Side-chain swaps in a nanobody against toxin CcdB

The target is toxin CcdB from Rhodobacterales: MESYKCCRAQELQHLRREARFAARQFPPVLMAKYDVFPNPSGDGFILDVQTDLLSDLNTRVVVPLLPQSSAPKAATRLNPTFEIDGRSVVMVTQFLAAVPIGILKSPIWKLDEEFEKITIAVDMLMQGF

The starting nanobody, numbered sequentially rather than by an antibody scheme, is: EVQLVESGGGLVQPGGSLRLSCAASGGTLGRPITGWFRQAPGKEREFVAAIRVSSGRTAYADSVKGRFTISADNSKNTAYLQMNSLKPEDTAVYYCAKPNPRDEYDWGQGTLVTVSS

Modelled complex:
């Protein structure tokens, strides 16, 4: 079956690419909730808000951290502001999304000391209080 | 910008040991992670070991597990790679690395480790 041979060749190329990717980056097992990653699609960062109890999934729930100039008009509890390496960013909680773990590179910051503000923001989105 | 300086490389016989150091200035090492990569001649740079300093969690490439140990001393802003039971295939330039906000790493200049009879 030619489709079987074709699929196996593509699978081998994919595995080789993933092996080189993994060899050139820190392994995902070191990631944690409240880690901050570069935004691969643009300006700012992304914040990991998923519990570490669910660390074996292939996805993480994240929220964008956008520069003030790029953020929508902030709501007080929904959109807290943080400082990351001297830069002011807004947590745009309403843009929450699940992303494949493979697009998360290496974490460059952590916001675990800000857990109360982050929790309030996620609760505002999900529960309204 | 963080500046990373590796030291401790040299020539060692197979089965020997070496301890590499990575001192950081202009920033905090291990925030949130720091580690080591290596590059043998003609090969791509590859992951060796990493540590999340706040929790002490570590990770190692399969090729070095059980032989290499990464650690950090926060008071000295320095990470260490203890390399035991060295083999000729461990010969490489070893680089300390720390992620930076531009989705790249801050790298040191490297320290050469040669394992040879």

All structures and binding outcomes described here are computed, and none is measured.

The first candidate swaps I to R at position 33 in CDR1, where the isoleucine rests against target F26, L30 and P107. The variant shows far poorer predicted binding than the starting design. No reliable bound arrangement emerges, probably because this nonpolar patch cannot accommodate a charge.

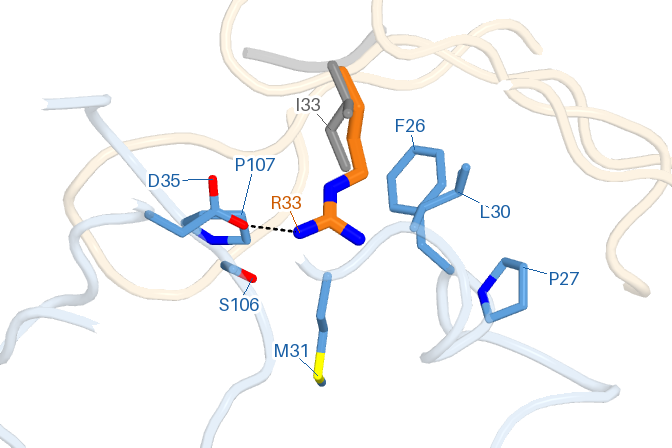
I to R at position 33 near target F26, L30 and P107, with the old side chain gray, the new one orange and target residues blue. Only one of the repeated predictions is pictured each time, with dashes for its possible hydrogen bonds; the text follows the consensus of the predictions, so the two can differ.

Next come R to Y at position 52 in CDR2 and N to F at position 100 in CDR3. Binder R52 forms a salt bridge with target D35 and a hydrogen bond to the target L30 backbone, while N100 grazes target P38 and I108. The result is modelled as a much looser binder than the incumbent, still the starting design. It cannot be placed with confidence, and the two effects cannot be separated.

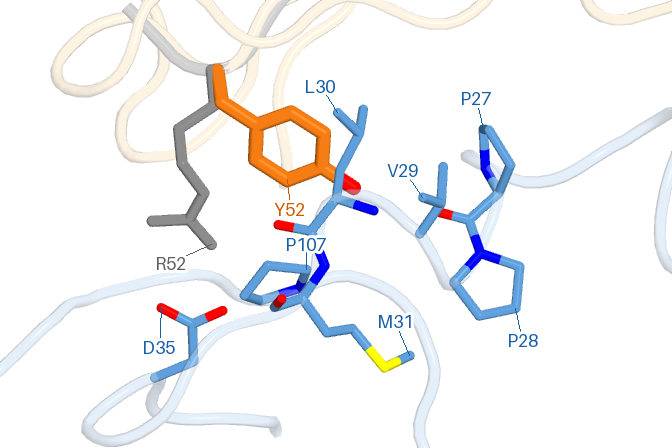
R to Y at position 52, overlaid on the earlier pose near target L30 and D35.

The next swap is D to N at position 103 in CDR3, where the aspartate contacts target P38 and K105. Predicted affinity improves, and this candidate becomes the incumbent. Asparagine keeps the same neighbors, so the contacts do not explain the gain, though a neutral amide may be easier to shield from water.

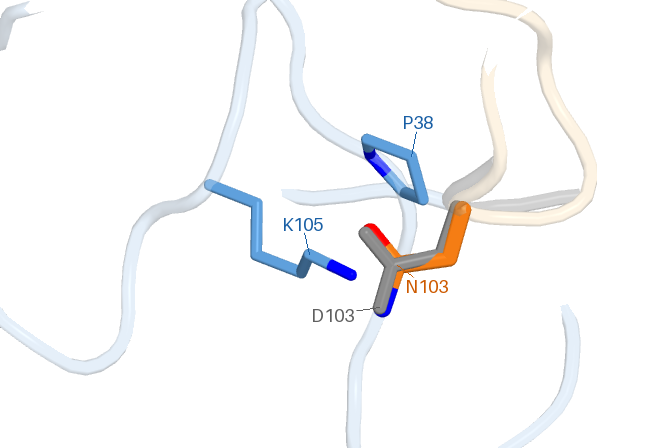
D to N at position 103, beside target P38 and K105.

Swapping R to G at position 31 removes a CDR1 side chain that lies against target W109. Computed affinity is about conserved, and the incumbent stays. Glycine makes no lasting contact, suggesting that the arginine's packing contributes little.

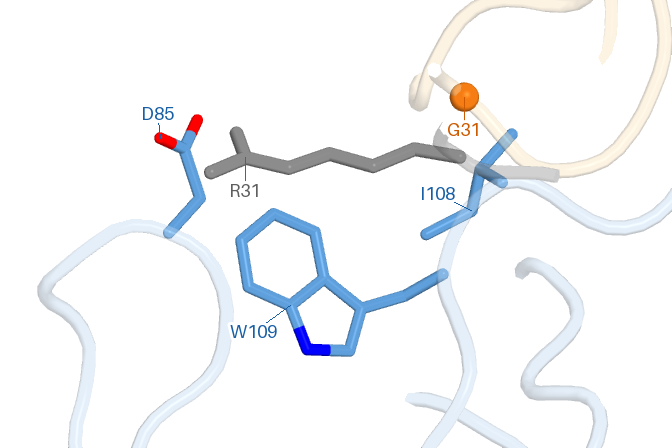
R to G at position 31, near target I108 and W109.

A swap of R to P at position 52 replaces the arginine that bonds to target D35 and the L30 backbone. Modelled engagement wanes sharply, and no dependable complex is found. Proline can supply neither interaction and may also distort CDR2.

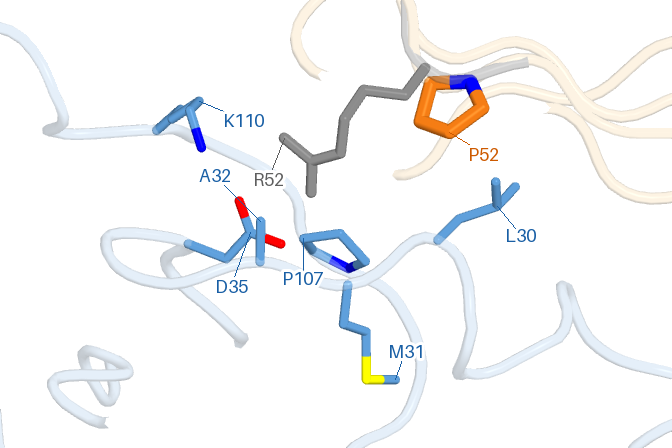
R to P at position 52, overlaid on the earlier pose near target L30 and D35.

Another candidate carries I to D at position 33, the residue touching target F26, L30 and P107. It is predicted to perform far worse than the incumbent and has no convincing placement. Both charges fare badly here, which points to a need for nonpolar packing.

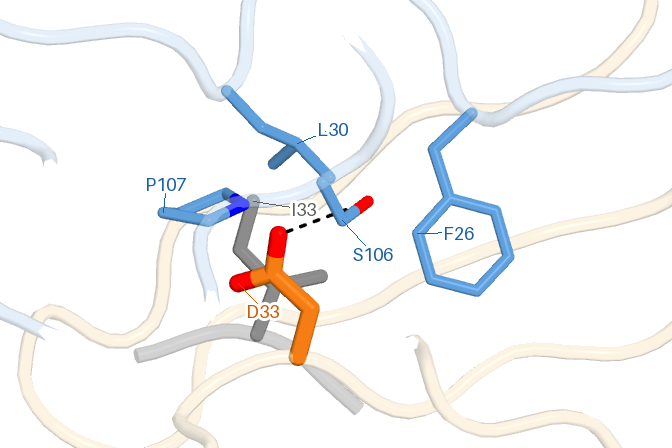
I to D at position 33, near target F26, L30 and P107.

With R to N at position 52, an amide replaces the charged partner of target D35 and the L30 backbone. The variant shows far poorer computed binding. Asparagine hydrogen-bonds to both, and nearby binder residues gain contacts with target D35 and K110, but the salt bridge disappears, as does the bond from binder Y105 to target S106. Every replacement tried at position 52 lacks the positive charge, which is plausibly what matters.

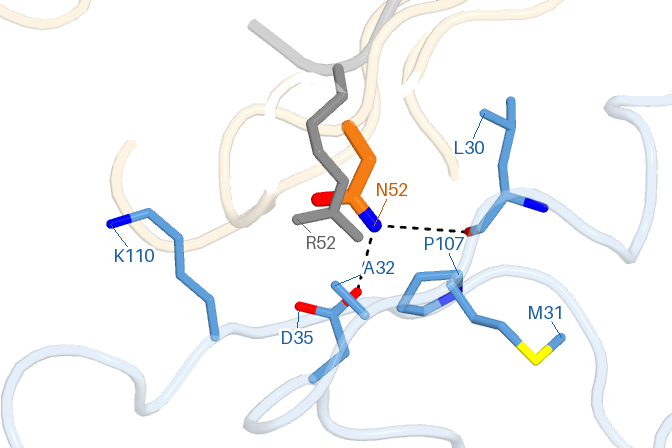
R to N at position 52, near target L30, D35 and K110.

Under evaluation next are R to V at position 57 in CDR2 and Y to M at position 105 in CDR3. Binder R57 hydrogen-bonds to the target V29 backbone and touches L30. Binder Y105 lies against target Q25 and F26 and hydrogen-bonds to S106 and the F26 backbone. The result is a looser predicted binder than the incumbent. Valine only skims the target, while methionine keeps the F26 contact without the hydrogen bonds. Framework links to target A23 and R24 also thin out. These losses probably outweigh new packing elsewhere, though neither swap is isolated.

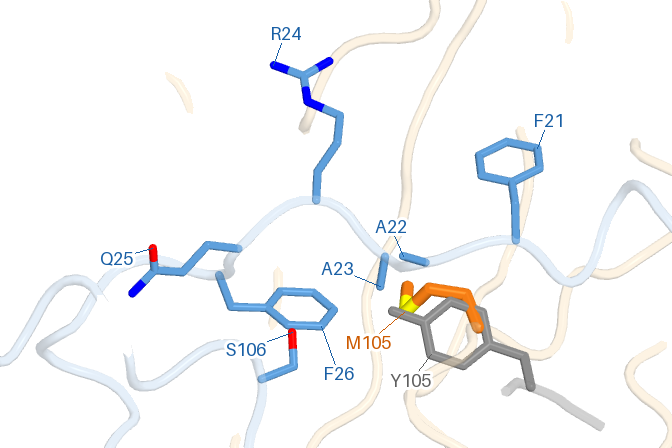
Y to M at position 105, near target Q25, F26 and S106.

The swap of I to L at position 33 moves the branch in the side chain facing target F26, L30 and P107. Predicted affinity is roughly maintained, and isoleucine stays. Leucine reaches the same residues, so similar nonpolar bulk appears sufficient.

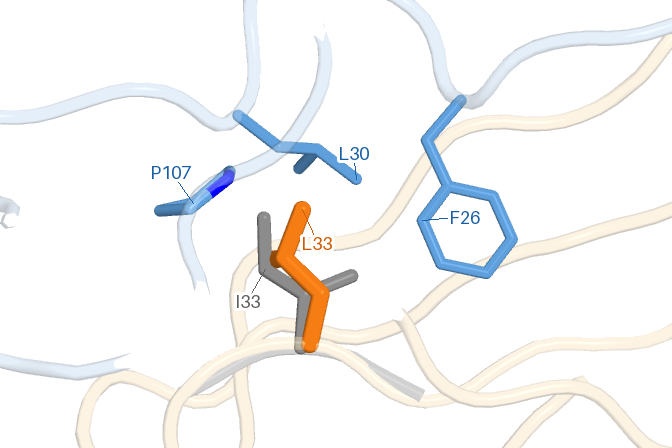
I to L at position 33, beside target F26, L30 and P107.

Swapping A to G at position 50 in CDR2 removes a methyl group that touches target F26. Computed affinity is improved, and the swap joins N103 in the incumbent. Glycine hardly meets the target, but binder A97 now reaches target F26 and binder R57 bonds to the target M31 backbone, while binder I33 loses target L30. The extra room may let F26 settle more favorably.

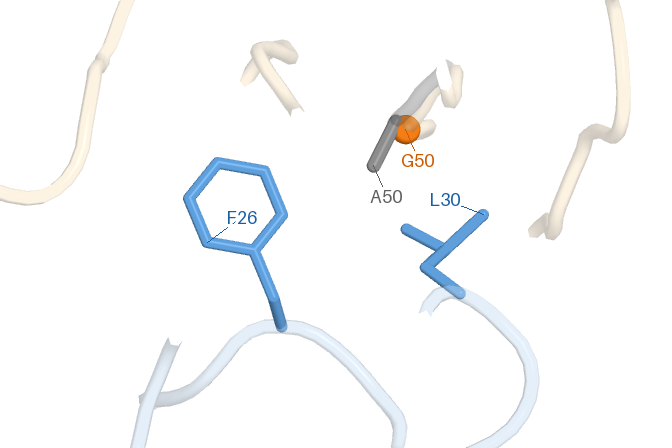
A to G at position 50, near target F26 and L30.

The following candidate pairs P to A at position 32 in CDR1 with G to A at position 50. The proline lies along target P107, I108 and W109, and the glycine brushes target F26 and L30. Modelled engagement falls steeply. Binder A32 retains only target P107, and A50 regains target F26 as binder A97 loses it. Reduced packing at position 32 likely compounds the reversal of the glycine gain.

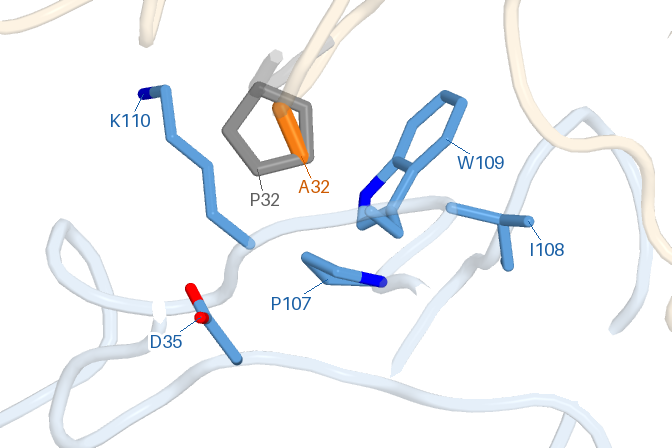
P to A at position 32, near target P107, I108 and W109.

A swap of I to V at position 33 shortens a side chain that now contacts target F26 and P107. The variant is predicted to perform worse than the incumbent. Both contacts persist and CDR3 gains others, but binder A97 loses target F26. Since leucine is tolerated, valine may be too small to fill the space.

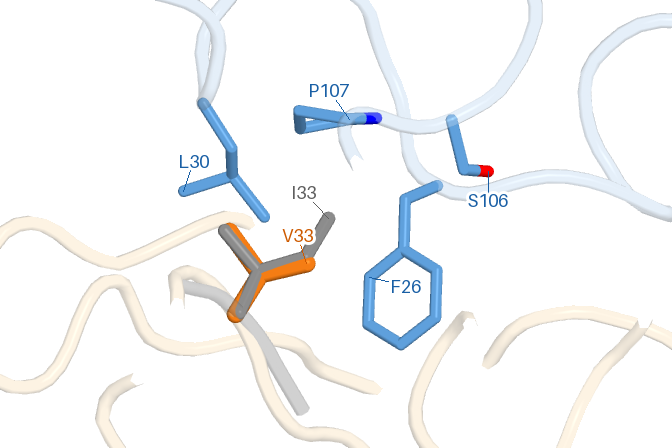
I to V at position 33, near target F26 and P107.

Next, G to A at position 50 accompanies R to D at position 102 in CDR3. The glycine lightly touches target F26 and L30, and the arginine has no stable partner. This variant shows poorer predicted binding. Binder D102 just grazes target R87, and binder A50 again takes over from A97 against target F26. The restored methyl could account for the decline, leaving the aspartate's effect unknown.

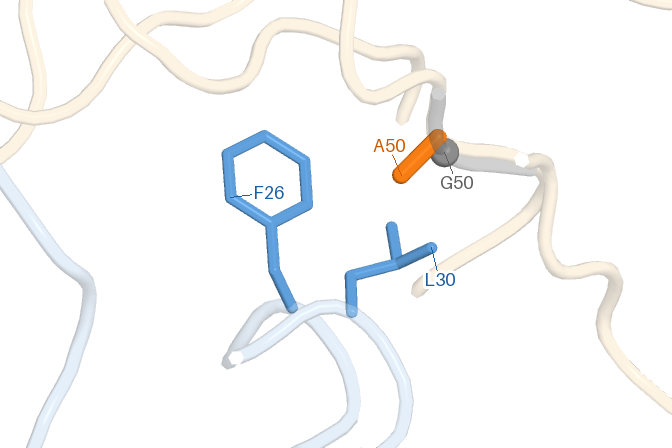
G to A at position 50, near target F26 and L30.

Another pair is P to V at position 32 and P to F at position 101 in CDR3. Binder P32 contacts target P107, I108 and W109, whereas P101 scarcely reaches target P38 and I108. The result is a tighter predicted binder than the incumbent, and both swaps are kept. Valine adds target K110 to the proline's contacts, and phenylalanine nestles against target F45, D85, I108 and W109. Among other shifts, binder S54 gains a hydrogen bond to target K110 and binder R57 loses its bond to target M31. Greater nonpolar burial is a likely cause, but neither swap can be credited alone.

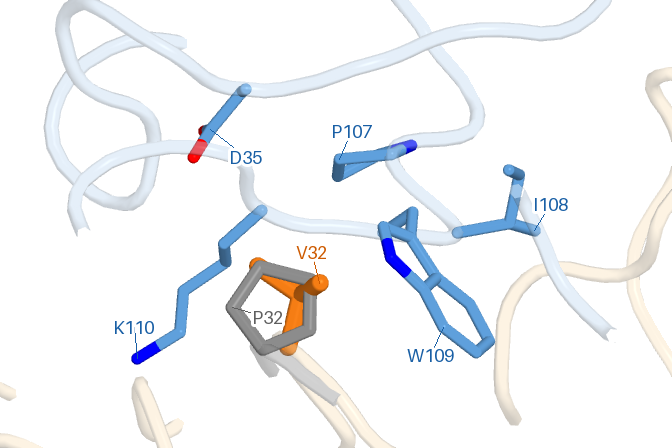
P to V at position 32, beside target P107, I108, W109 and K110.

The swap of S to D at position 55 alters a CDR2 residue with no persistent target contact. Computed affinity is about maintained, and the incumbent stands. Aspartate also stays clear of the target, which probably explains the indifference despite small shifts nearby.

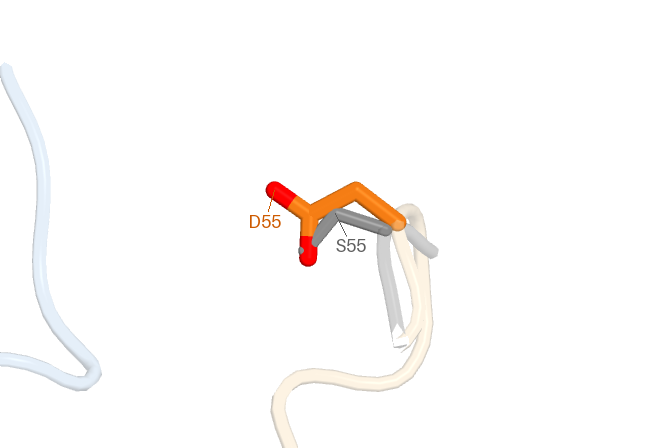
S to D at position 55, with no target residue close enough to draw.

Swapping R to S at position 57 replaces the residue that hydrogen-bonds to the target V29 backbone. Predicted affinity is essentially conserved, and the swap is not adopted. Serine only brushes target L30, so the bond seems dispensable. This hints that losing binder Y105 drove the earlier paired decline, although that candidate had valine here and a different background.

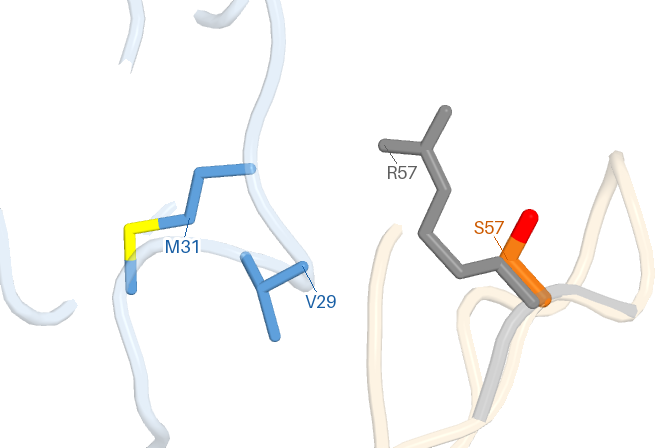
R to S at position 57, near target V29 and M31.

The best design carries P to V at position 32, A to G at position 50, P to F at position 101 and D to N at position 103. Its interface is modelled confidently, and it is predicted to bind far better than the start. Its sequence is: EVQLVESGGGLVQPGGSLRLSCAASGGTLGRVITGWFRQAPGKEREFVAGIRVSSGRTAYADSVKGRFTISADNSKNTAYLQMNSLKPEDTAVYYCAKPNFRNEYDWGQGTLVTVSS

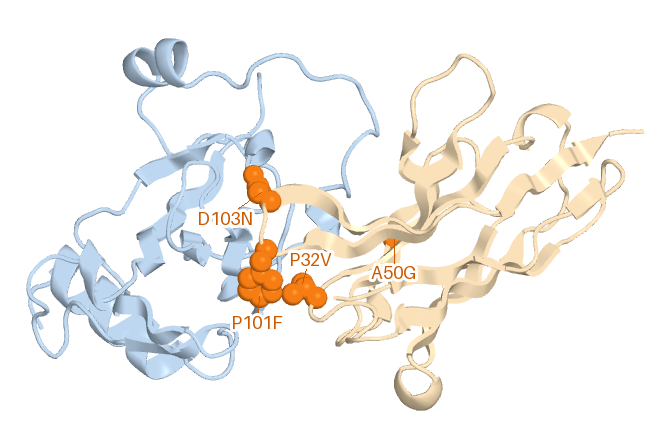
The whole final complex, with the target pale blue, the binder pale orange and side chains that differ from the start as orange spheres.

The predictions favor a binder that covers two largely nonpolar target patches, one around F26 and L30 and one from P107 to W109. On the binder, position 33 suits isoleucine or leucine, and position 52 suits arginine paired with target D35. Glycine is preferred at position 50 and asparagine at position 103, while V32 and F101 are favored as a pair. Binder Y105 appears worth keeping beside target F26, which the untested framework residues F37 and F47 also contact. Binder positions 31, 55 and 57 each tolerate the single swap tried. The predictions disfavor charge or reduced bulk at position 33, loss of arginine at position 52, and alanine at position 50, especially together with alanine at position 32.